# A nanobody against the RQC P-site tRNA stabilizing factor

The surface that this nanobody covers on the Bacillota RQC P-site tRNA stabilizing factor is a mixed one. Strands display aromatic and aliphatic side chains, neighboring loops carry lysine and arginine, and helices contribute a few residues at the margins. All structures and outcomes described here come from computation, and none has been measured experimentally.

Target sequence: MRLDKYLKVSRLIKRRTVARQACDGGRIVVNGKLAKASTKVSIDDIIEINFGNKSVKVQVLKIKDTSKKDEAEELFKYL

Starting nanobody: EVQLVESGGGLVQPGGSLRLSCAASGFTFSSSIMSWVRQAPGKGLEWVSYIVPGTGNANYADSVKGRFTISRDNSKNTLYLQMNSLRAEDTASYYCARIDLGELLFSVWGQGTLVTVSS

Computed backbone of the complex, before any changes:
């Protein structure tokens, strides 16, 4: 699954266009490497989302195309 | 109709303690990253702390680390900031904010609560 889609379906970033812009703006790191919107997400990946001089890390638990909020919360865990 | 309402500010002596509260409504509090920011008189905004949902892991600015503790109670939709060993430089309006990871700025703000640390 593309990173921009994963960020949207997990509800980490609500809109796919905003998720793509965050990737293109160099705000997203996957497993220690700067990621692109097209980066493929794998289970156990560590995604770091930068906002200003701060960041949030999550670990990928599941990869599923869902619109359900309760399922989206199960896709990852905050570190 | 997202609302954040801060309370618990006041006048306190150096070395004292205060506990700030932020009542949240109009969004899913339990799945949101919540933050405290402050603005000293005549100064810009300073990030203080944030807390992630789930694990509840917290992060602090160096200026408050070891003195301030952020916490949340999802059953009450309430965010807290325990402030210990207060100093004159902690004098500020304190704002509760929700972090939106898609945005460059905090997306929702309360009206603030004033903390004055003075002898």
């Amino acid at each position: 699954m593309r990173l921009d889609k994963y960020l949207k379906v997990s509800r980490l970033i609500k809109r796919r266009t905003v998720a793509r812009q965050a990737c293109d703006g160099g705000r997203i790191v996957v497993n220690g490497k700067l990621a692109k919107a097209s980066t493929k997400v794998s289970i156990d990946d560590i995604i770091e989302i930068n906002f200003g001089n701060k960041s949030v890390k999550v670990q990928v638990l599941k990869i599923k195309d869902t619109s359900k909020k309760d399922e989206a919360e199960e896709l990852f865990k905050y570190l | 109709e997202v609302q954040l309402v801060e309370s618990g500010g006041g006048l306190v002596q150096p070395g004292g303690s205060l506990r700030l509260s932020c009542a949240a409504s109009g969004f899913t509090f339990s799945s949101s990253i919540m933050s405290w920011v402050r603005q000293a008189p005549g100064k810009g905004l300073e990030w203080v702390s944030y807390i992630v949902p789930g694990t509840g892991n917290a992060n602090y600015a160096d200026s408050v680390k070891g003195r301030f503790t952020i916490s949340r109670d999802n059953s009450k939709n309430t965010l807290y900031l325990q402030m210990n060993s207060l100093r004159a430089e902690d004098t500020a309006s304190y704002y509760c904010a929700r972090i939106d990871l898609g945005e460059l700025l905090f997306s929702v703000w309360g009206q603030g609560t004033l903390v004055t640390v003075s002898s």

Residues are numbered sequentially along each chain, without an antibody numbering scheme. The nanobody's three binding loops are CDR1, CDR2 and CDR3. Every mutation is made in the binder, and each variant is built on and compared with the baseline, the best design so far. The baseline stays the same unless a variant improves on it.

## The binder's loops and the target's strands

The Pro53Leu + Gly102Met change greatly decreases the predicted affinity for the target. In the baseline, Pro53 of CDR2 rests against target Tyr78, while Gly102 of CDR3 grazes target Ile13, Val18 and Arg27. The variant cannot be placed with confidence. Proline restrains a backbone and glycine permits tight turns, so either replacement could distort its loop.

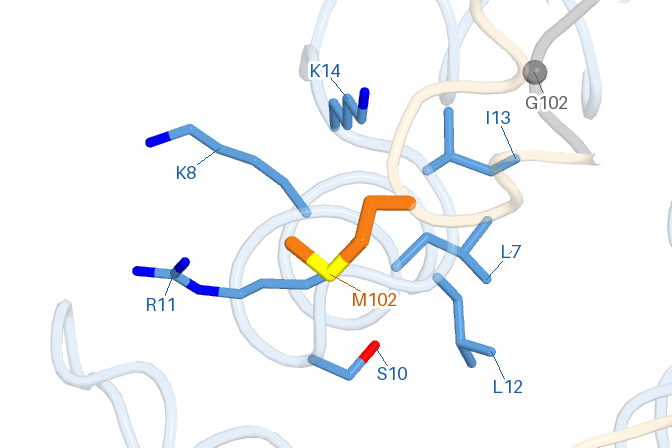
Gly102Met on the earlier pose near target Arg11, Leu12, Ile13 and Lys14, with the old side chain gray, the new one orange and target residues blue. Throughout, dashed lines are the polar contacts of just the one model drawn; only those that persist from model to model count as bonds in the text.

The Ser31Asp variant is expected to bind less strongly than the baseline. Ser31, in CDR1, lies at the fringe of the interface near target Lys69 and Glu73. An aspartate might attract the lysine or repel the glutamate, and no reliable pose emerges to show what it does.

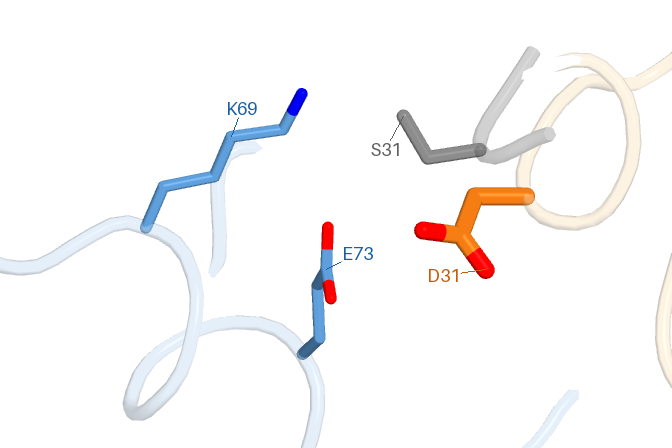
Ser31Asp beside target Lys69 and Glu73.

Once Val52Phe + Thr55Gly is in the sequence, predicted affinity is far lower. Val52 of CDR2 fits against target Val56 and Tyr78, and Thr55 only brushes that tyrosine. The variant has no dependable pose. A phenyl ring may be too large for the valine's space, although the glycine could also loosen the loop.

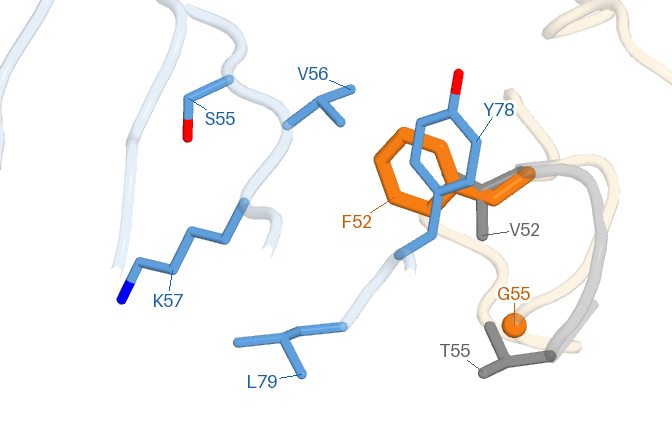
Val52Phe + Thr55Gly on the earlier pose, near target Val56, Tyr78 and Leu79.

## CDR3 and the neighborhood of target Tyr78

Glu103Leu + Phe106Asp is predicted to stabilize binding, and this variant becomes the baseline. Both positions belong to CDR3. Glu103 scarcely reaches target Arg27, whereas Leu103 makes a hydrophobic contact with target Val18. Neither residue at 106 has a steady partner in these models. The leucine offers the visible explanation, but a paired change cannot establish which mutation is responsible.

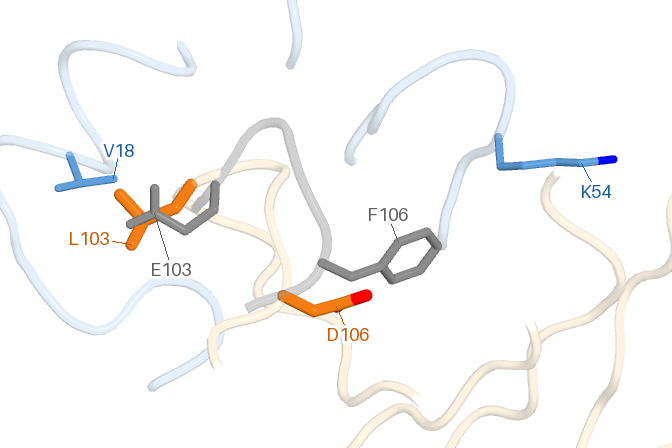
Glu103Leu + Phe106Asp, with target Val18 and Lys54.

Following Pro53Tyr, the target is predicted to be bound far worse than by the baseline. Proline's compact ring lies against target Tyr78, and with tyrosine in its place the complex is no longer modelled confidently. This single mutation suggests that the position needs proline's small size, its backbone constraint, or both.

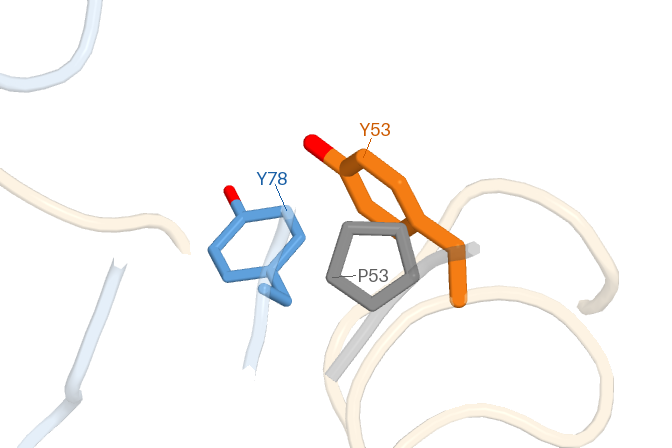
Pro53Tyr next to target Tyr78.

With Gly54Asn, computed affinity goes down. Neither residue makes steady contact with the target, so the contacts do not explain the loss. Glycine may allow a CDR2 turn that positions the neighboring Pro53.

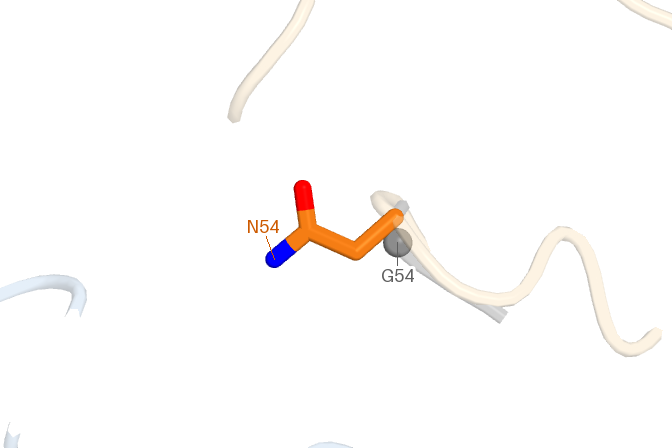
Gly54Asn, with no target residue near enough to draw.

Within the binder, Ile33Leu increases the predicted affinity and is carried forward. Ile33 of CDR1 contacts target Val56 and Tyr78, while leucine keeps only the tyrosine. Elsewhere, binder Thr28 switches its hydrogen bond from target Lys69 to Glu73, and binder Asp100 gains packing against target Ile13 and a hydrogen bond to the backbone of target Lys14. Binder Arg98 no longer sits near the like charge of that lysine, and binder Ile99 loses contact with target Phe51. Moving a branch point in one side chain thus appears to help by letting the wider interface settle differently.

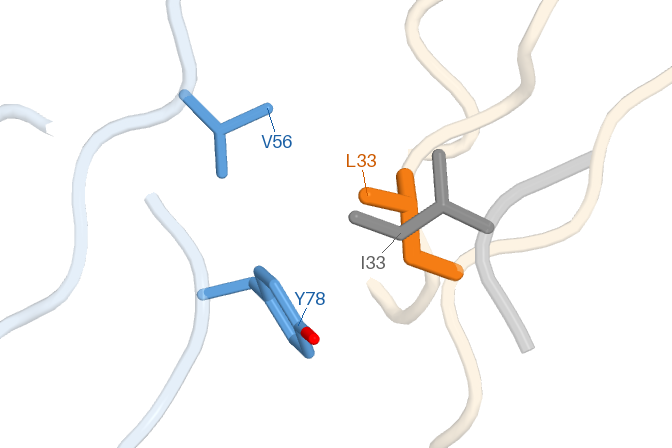
Ile33Leu beside target Val56 and Tyr78.

## The hydrophobic center

The Leu33Ser + Tyr50Gly variant is expected to bind much less strongly than the baseline and yields no trustworthy pose. Leu33 contacts target Tyr78. Tyr50, in CDR2, lies against target Phe51, Lys54 and Val56 and forms a hydrogen bond with the backbone of target Ser55. Serine and glycine are probably too small to cover these surfaces.

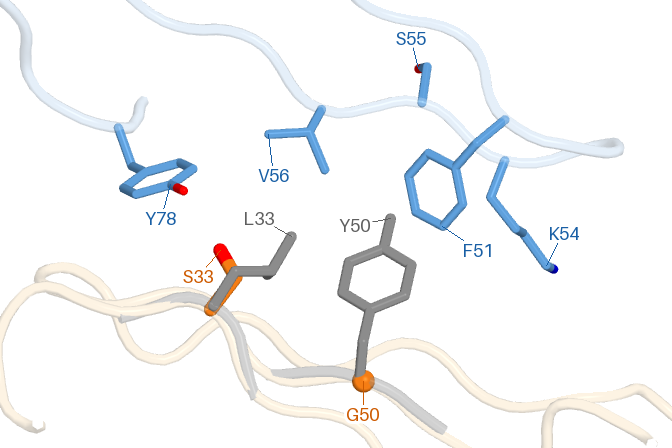
Leu33Ser + Tyr50Gly on the earlier pose, facing target Phe51, Lys54, Val56 and Tyr78.

Once Tyr50Ala alone is introduced, predicted affinity is again far lower, and the binder's placement is uncertain. A methyl group can neither span target Phe51, Lys54 and Val56 nor supply a hydrogen bond to Ser55. Losing the tyrosine is therefore damaging even with Leu33 intact, probably because it provides both broad packing and a polar anchor.

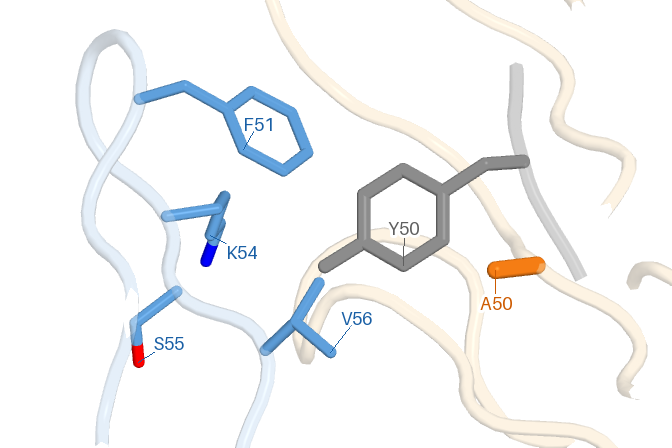
Tyr50Ala opposite target Phe51, Lys54, Ser55 and Val56.

Asp100Tyr + Leu101Ile is predicted to be strongly destabilizing for binding. In the baseline, Asp100 engages target Ile13 and the Lys14 backbone. Leu101 nestles against target Ile49, Phe51 and Val56, while its backbone forms hydrogen bonds with the target's Leu12 backbone and Arg27. No convincing pose is found for the variant. Tyrosine's bulk or isoleucine's branching near the backbone could disrupt this closely fitted part of CDR3.

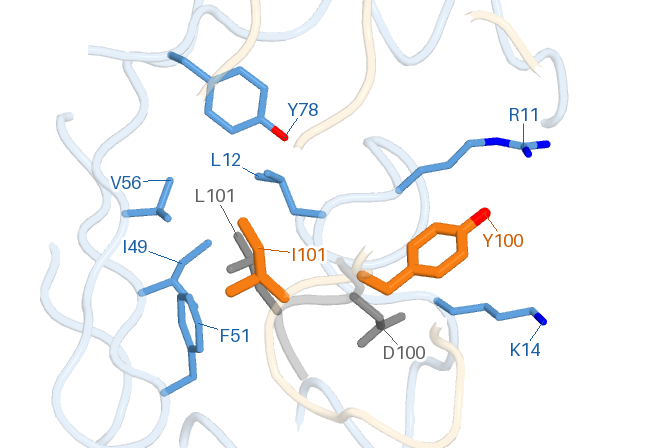
Asp100Tyr + Leu101Ile among target Leu12, Lys14, Ile49, Phe51 and Val56.

Following Leu33Asp + Pro53Leu, modelled binding is far worse than in the baseline, with no reliable pose. Both original side chains lie against target Tyr78. Aspartate puts a charge where a hydrocarbon met the ring, and leucine removes proline's constraint. Either could account for the loss.

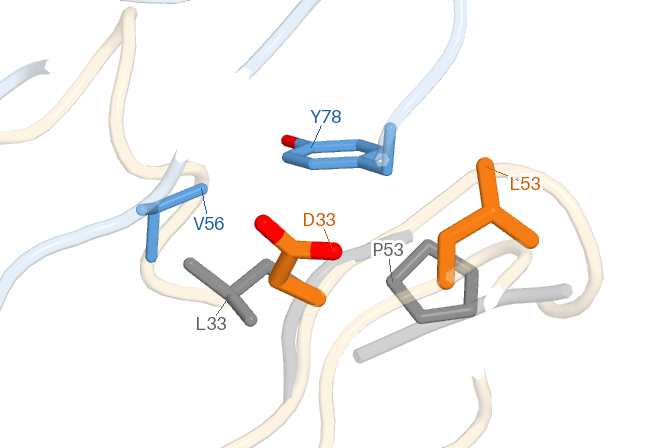
Leu33Asp + Pro53Leu on the earlier pose, near target Val56 and Tyr78.

## The charged margins

With Ser31Asp + Asn59Leu, computed affinity falls sharply. Ser31 lightly touches target Glu73 and Tyr78, whereas Asp31 places a negative charge close to the glutamate. Asn59 of CDR2 packs against target Lys54 and forms a hydrogen bond with it, but Leu59 keeps no steady contact. Repulsion and the lost bond plausibly both contribute.

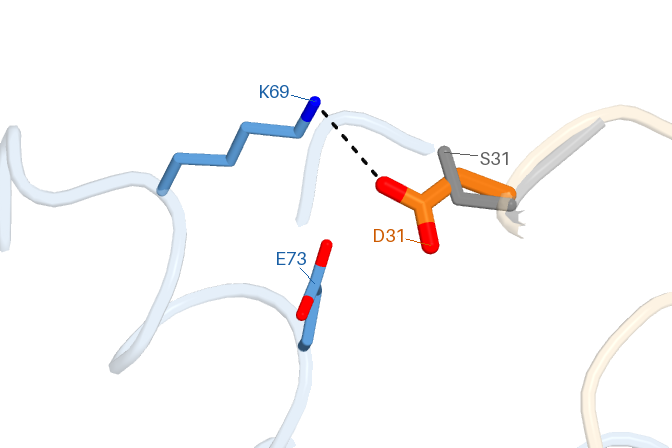
Ser31Asp near target Lys69 and Glu73, with the old binder laid onto the new pose.

The Leu103Glu change leaves predicted affinity essentially unaltered, so the baseline keeps leucine. In the current pose, either side chain only skims target Arg15 and Val18. Because restoring the original glutamate costs so little, the earlier gain may have owed more to Phe106Asp, although Ile33Leu has since changed the context.

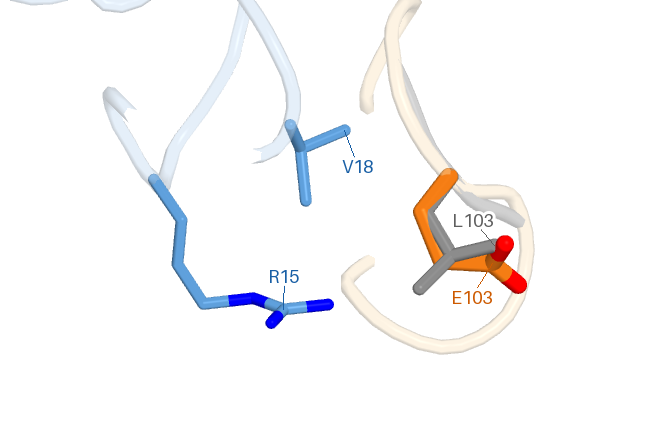
Leu103Glu beside target Arg15 and Val18.

The Asp106Gly variant is expected to bind much less strongly than the baseline. In the baseline as now modelled, Asp106 lies against target Lys14 and forms a salt bridge with target Arg15. Glycine does neither, and the pose shifts. Binder Ile99 regains target Phe51, but the contacts of binder Thr28, Leu33 and Asp100 with target Glu73, Tyr78 and Ile13, respectively, are lost. The carboxylate appears to help hold the whole binder in register.

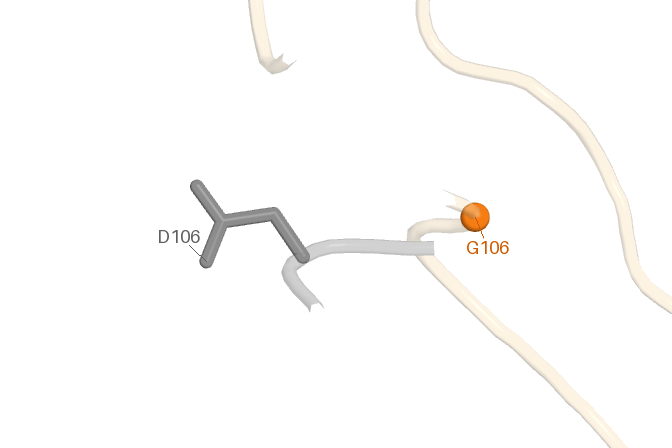
Asp106Gly, with the old binder laid onto the new pose and no target residue close enough to draw.

## Polar groups across the three loops

Once Tyr50Arg + Gly102Arg is in the sequence, predicted affinity is far lower and the pose is unresolved. The first arginine replaces the ring against target Phe51, Lys54 and Val56. The second replaces a glycine whose backbone forms a hydrogen bond with target Arg27. Both bring positive charge toward basic residues, a likely penalty on top of any poor fit.

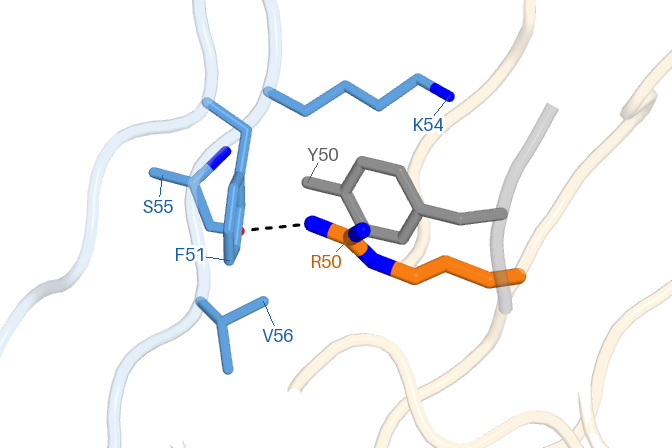
Tyr50Arg opposite target Phe51, Lys54, Ser55 and Val56.

Asp100Glu + Asp106Arg is predicted to destabilize binding severely, and the variant has no credible pose. Glutamate keeps the charge at 100 but may overreach the hydrogen bond to the target's Lys14 backbone. Arginine at 106 reverses the charge facing target Lys14 and Arg15. The reversal is the likelier cause, given the glycine result, but it is not isolated here.

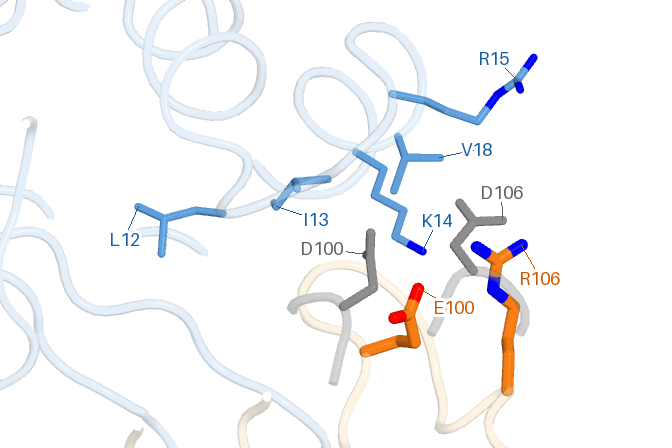
Asp100Glu + Asp106Arg along target Leu12, Ile13, Lys14, Arg15 and Val18.

Following Ser31Asp + Gly54Asn, the target is predicted to be bound far worse than by the baseline. Asp31 again approaches the like charge of target Glu73, and binder Thr28 loses its hydrogen bond to that residue. Position 54 still has no steady partner. Each mutation was unfavorable alone in an earlier baseline, so their penalties may add.

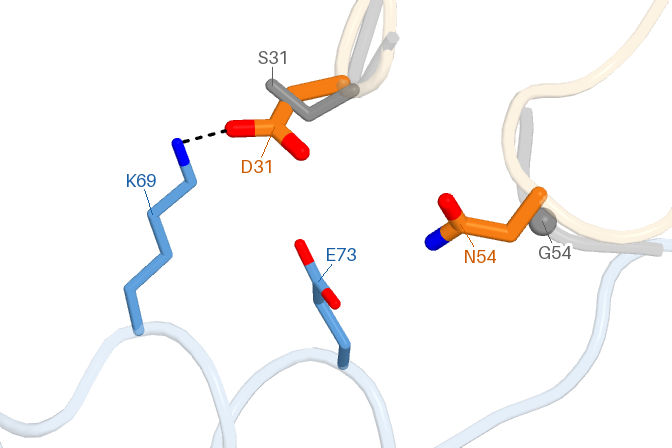
Ser31Asp + Gly54Asn, with target Lys69 and Glu73 and the old binder laid onto the new pose.

With Thr28Leu + Tyr50Glu, computed affinity drops steeply and no confident placement remains. Thr28 of CDR1 touches target Glu73 and forms a hydrogen bond that leucine's side chain cannot make. Glutamate at 50 might complement target Lys54, but is a poor match for target Phe51 and Val56. Losing the tyrosine could suffice, so the role of Thr28 remains uncertain.

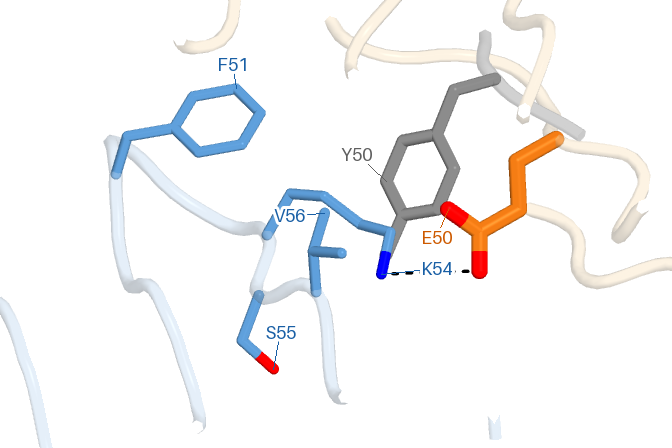
Tyr50Glu opposite target Phe51, Lys54, Ser55 and Val56.

Within the binder, Ser31Asn makes no appreciable difference to predicted affinity, and serine is retained. Serine grazes target Glu73 and Tyr78, asparagine only the tyrosine. Since asparagine is about the size of aspartate but neutral, the trouble with Asp31 probably lies in its charge.

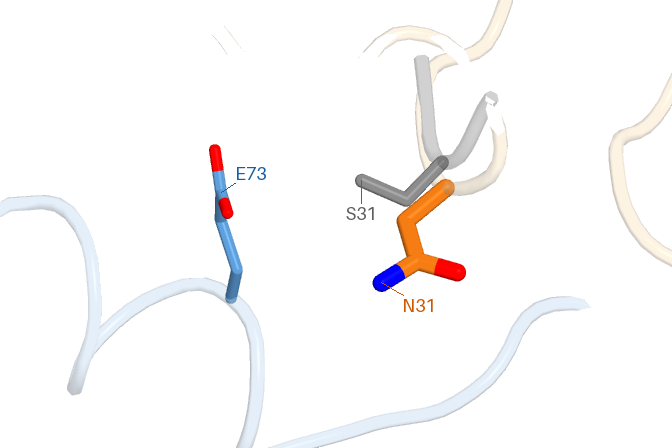
Ser31Asn near target Glu73.

## The assembled interface

The best design carries Ile33Leu + Glu103Leu + Phe106Asp. It is predicted to bind far better than the starting nanobody, although its modelled interface is only moderately confident.

Final nanobody: EVQLVESGGGLVQPGGSLRLSCAASGFTFSSSLMSWVRQAPGKGLEWVSYIVPGTGNANYADSVKGRFTISRDNSKNTLYLQMNSLRAEDTASYYCARIDLGLLLDSVWGQGTLVTVSS

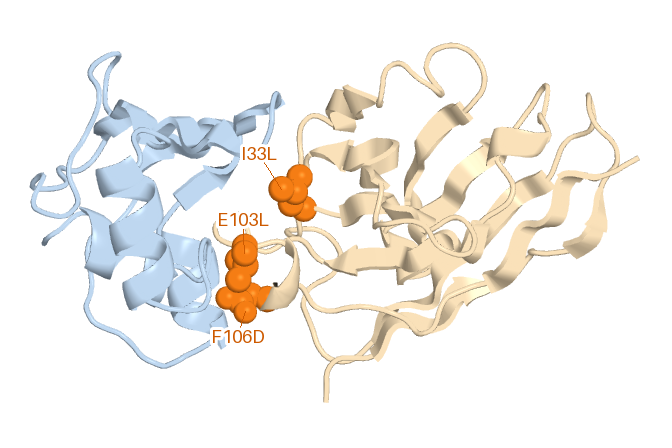
The whole final complex, with the target pale blue, the binder pale orange and side chains that differ from the start as orange spheres.

## What this target wants from a binder

The predictions favor close hydrophobic packing on the target's strands. Binder position 50 suits a tyrosine, which covers target Phe51, Lys54 and Val56 and bonds to the Ser55 backbone. Binder Leu33, Val52 and Pro53 gather around target Tyr78, with leucine preferred to isoleucine at 33. Binder Leu101 meets target Ile49, Phe51 and Val56, though it and Val52 were changed only in pairs.

Around this center, the models favor an acidic residue at binder position 106 facing target Lys14 and Arg15, and aspartate at 100 beside the Lys14 backbone. Binder Thr28 and Asn59 provide hydrogen bonds to target Glu73 and Lys54, respectively, with their individual importance untested. Position 103 accepts leucine or glutamate, and position 31 serine or asparagine.

The predictions argue against removing the binder's Tyr50 ring, enlarging Pro53, replacing Gly54 with asparagine, or placing negative charge near target Glu73. Less certainly, they also disfavor bulky residues at binder position 102 and positive charge facing the target's basic loops.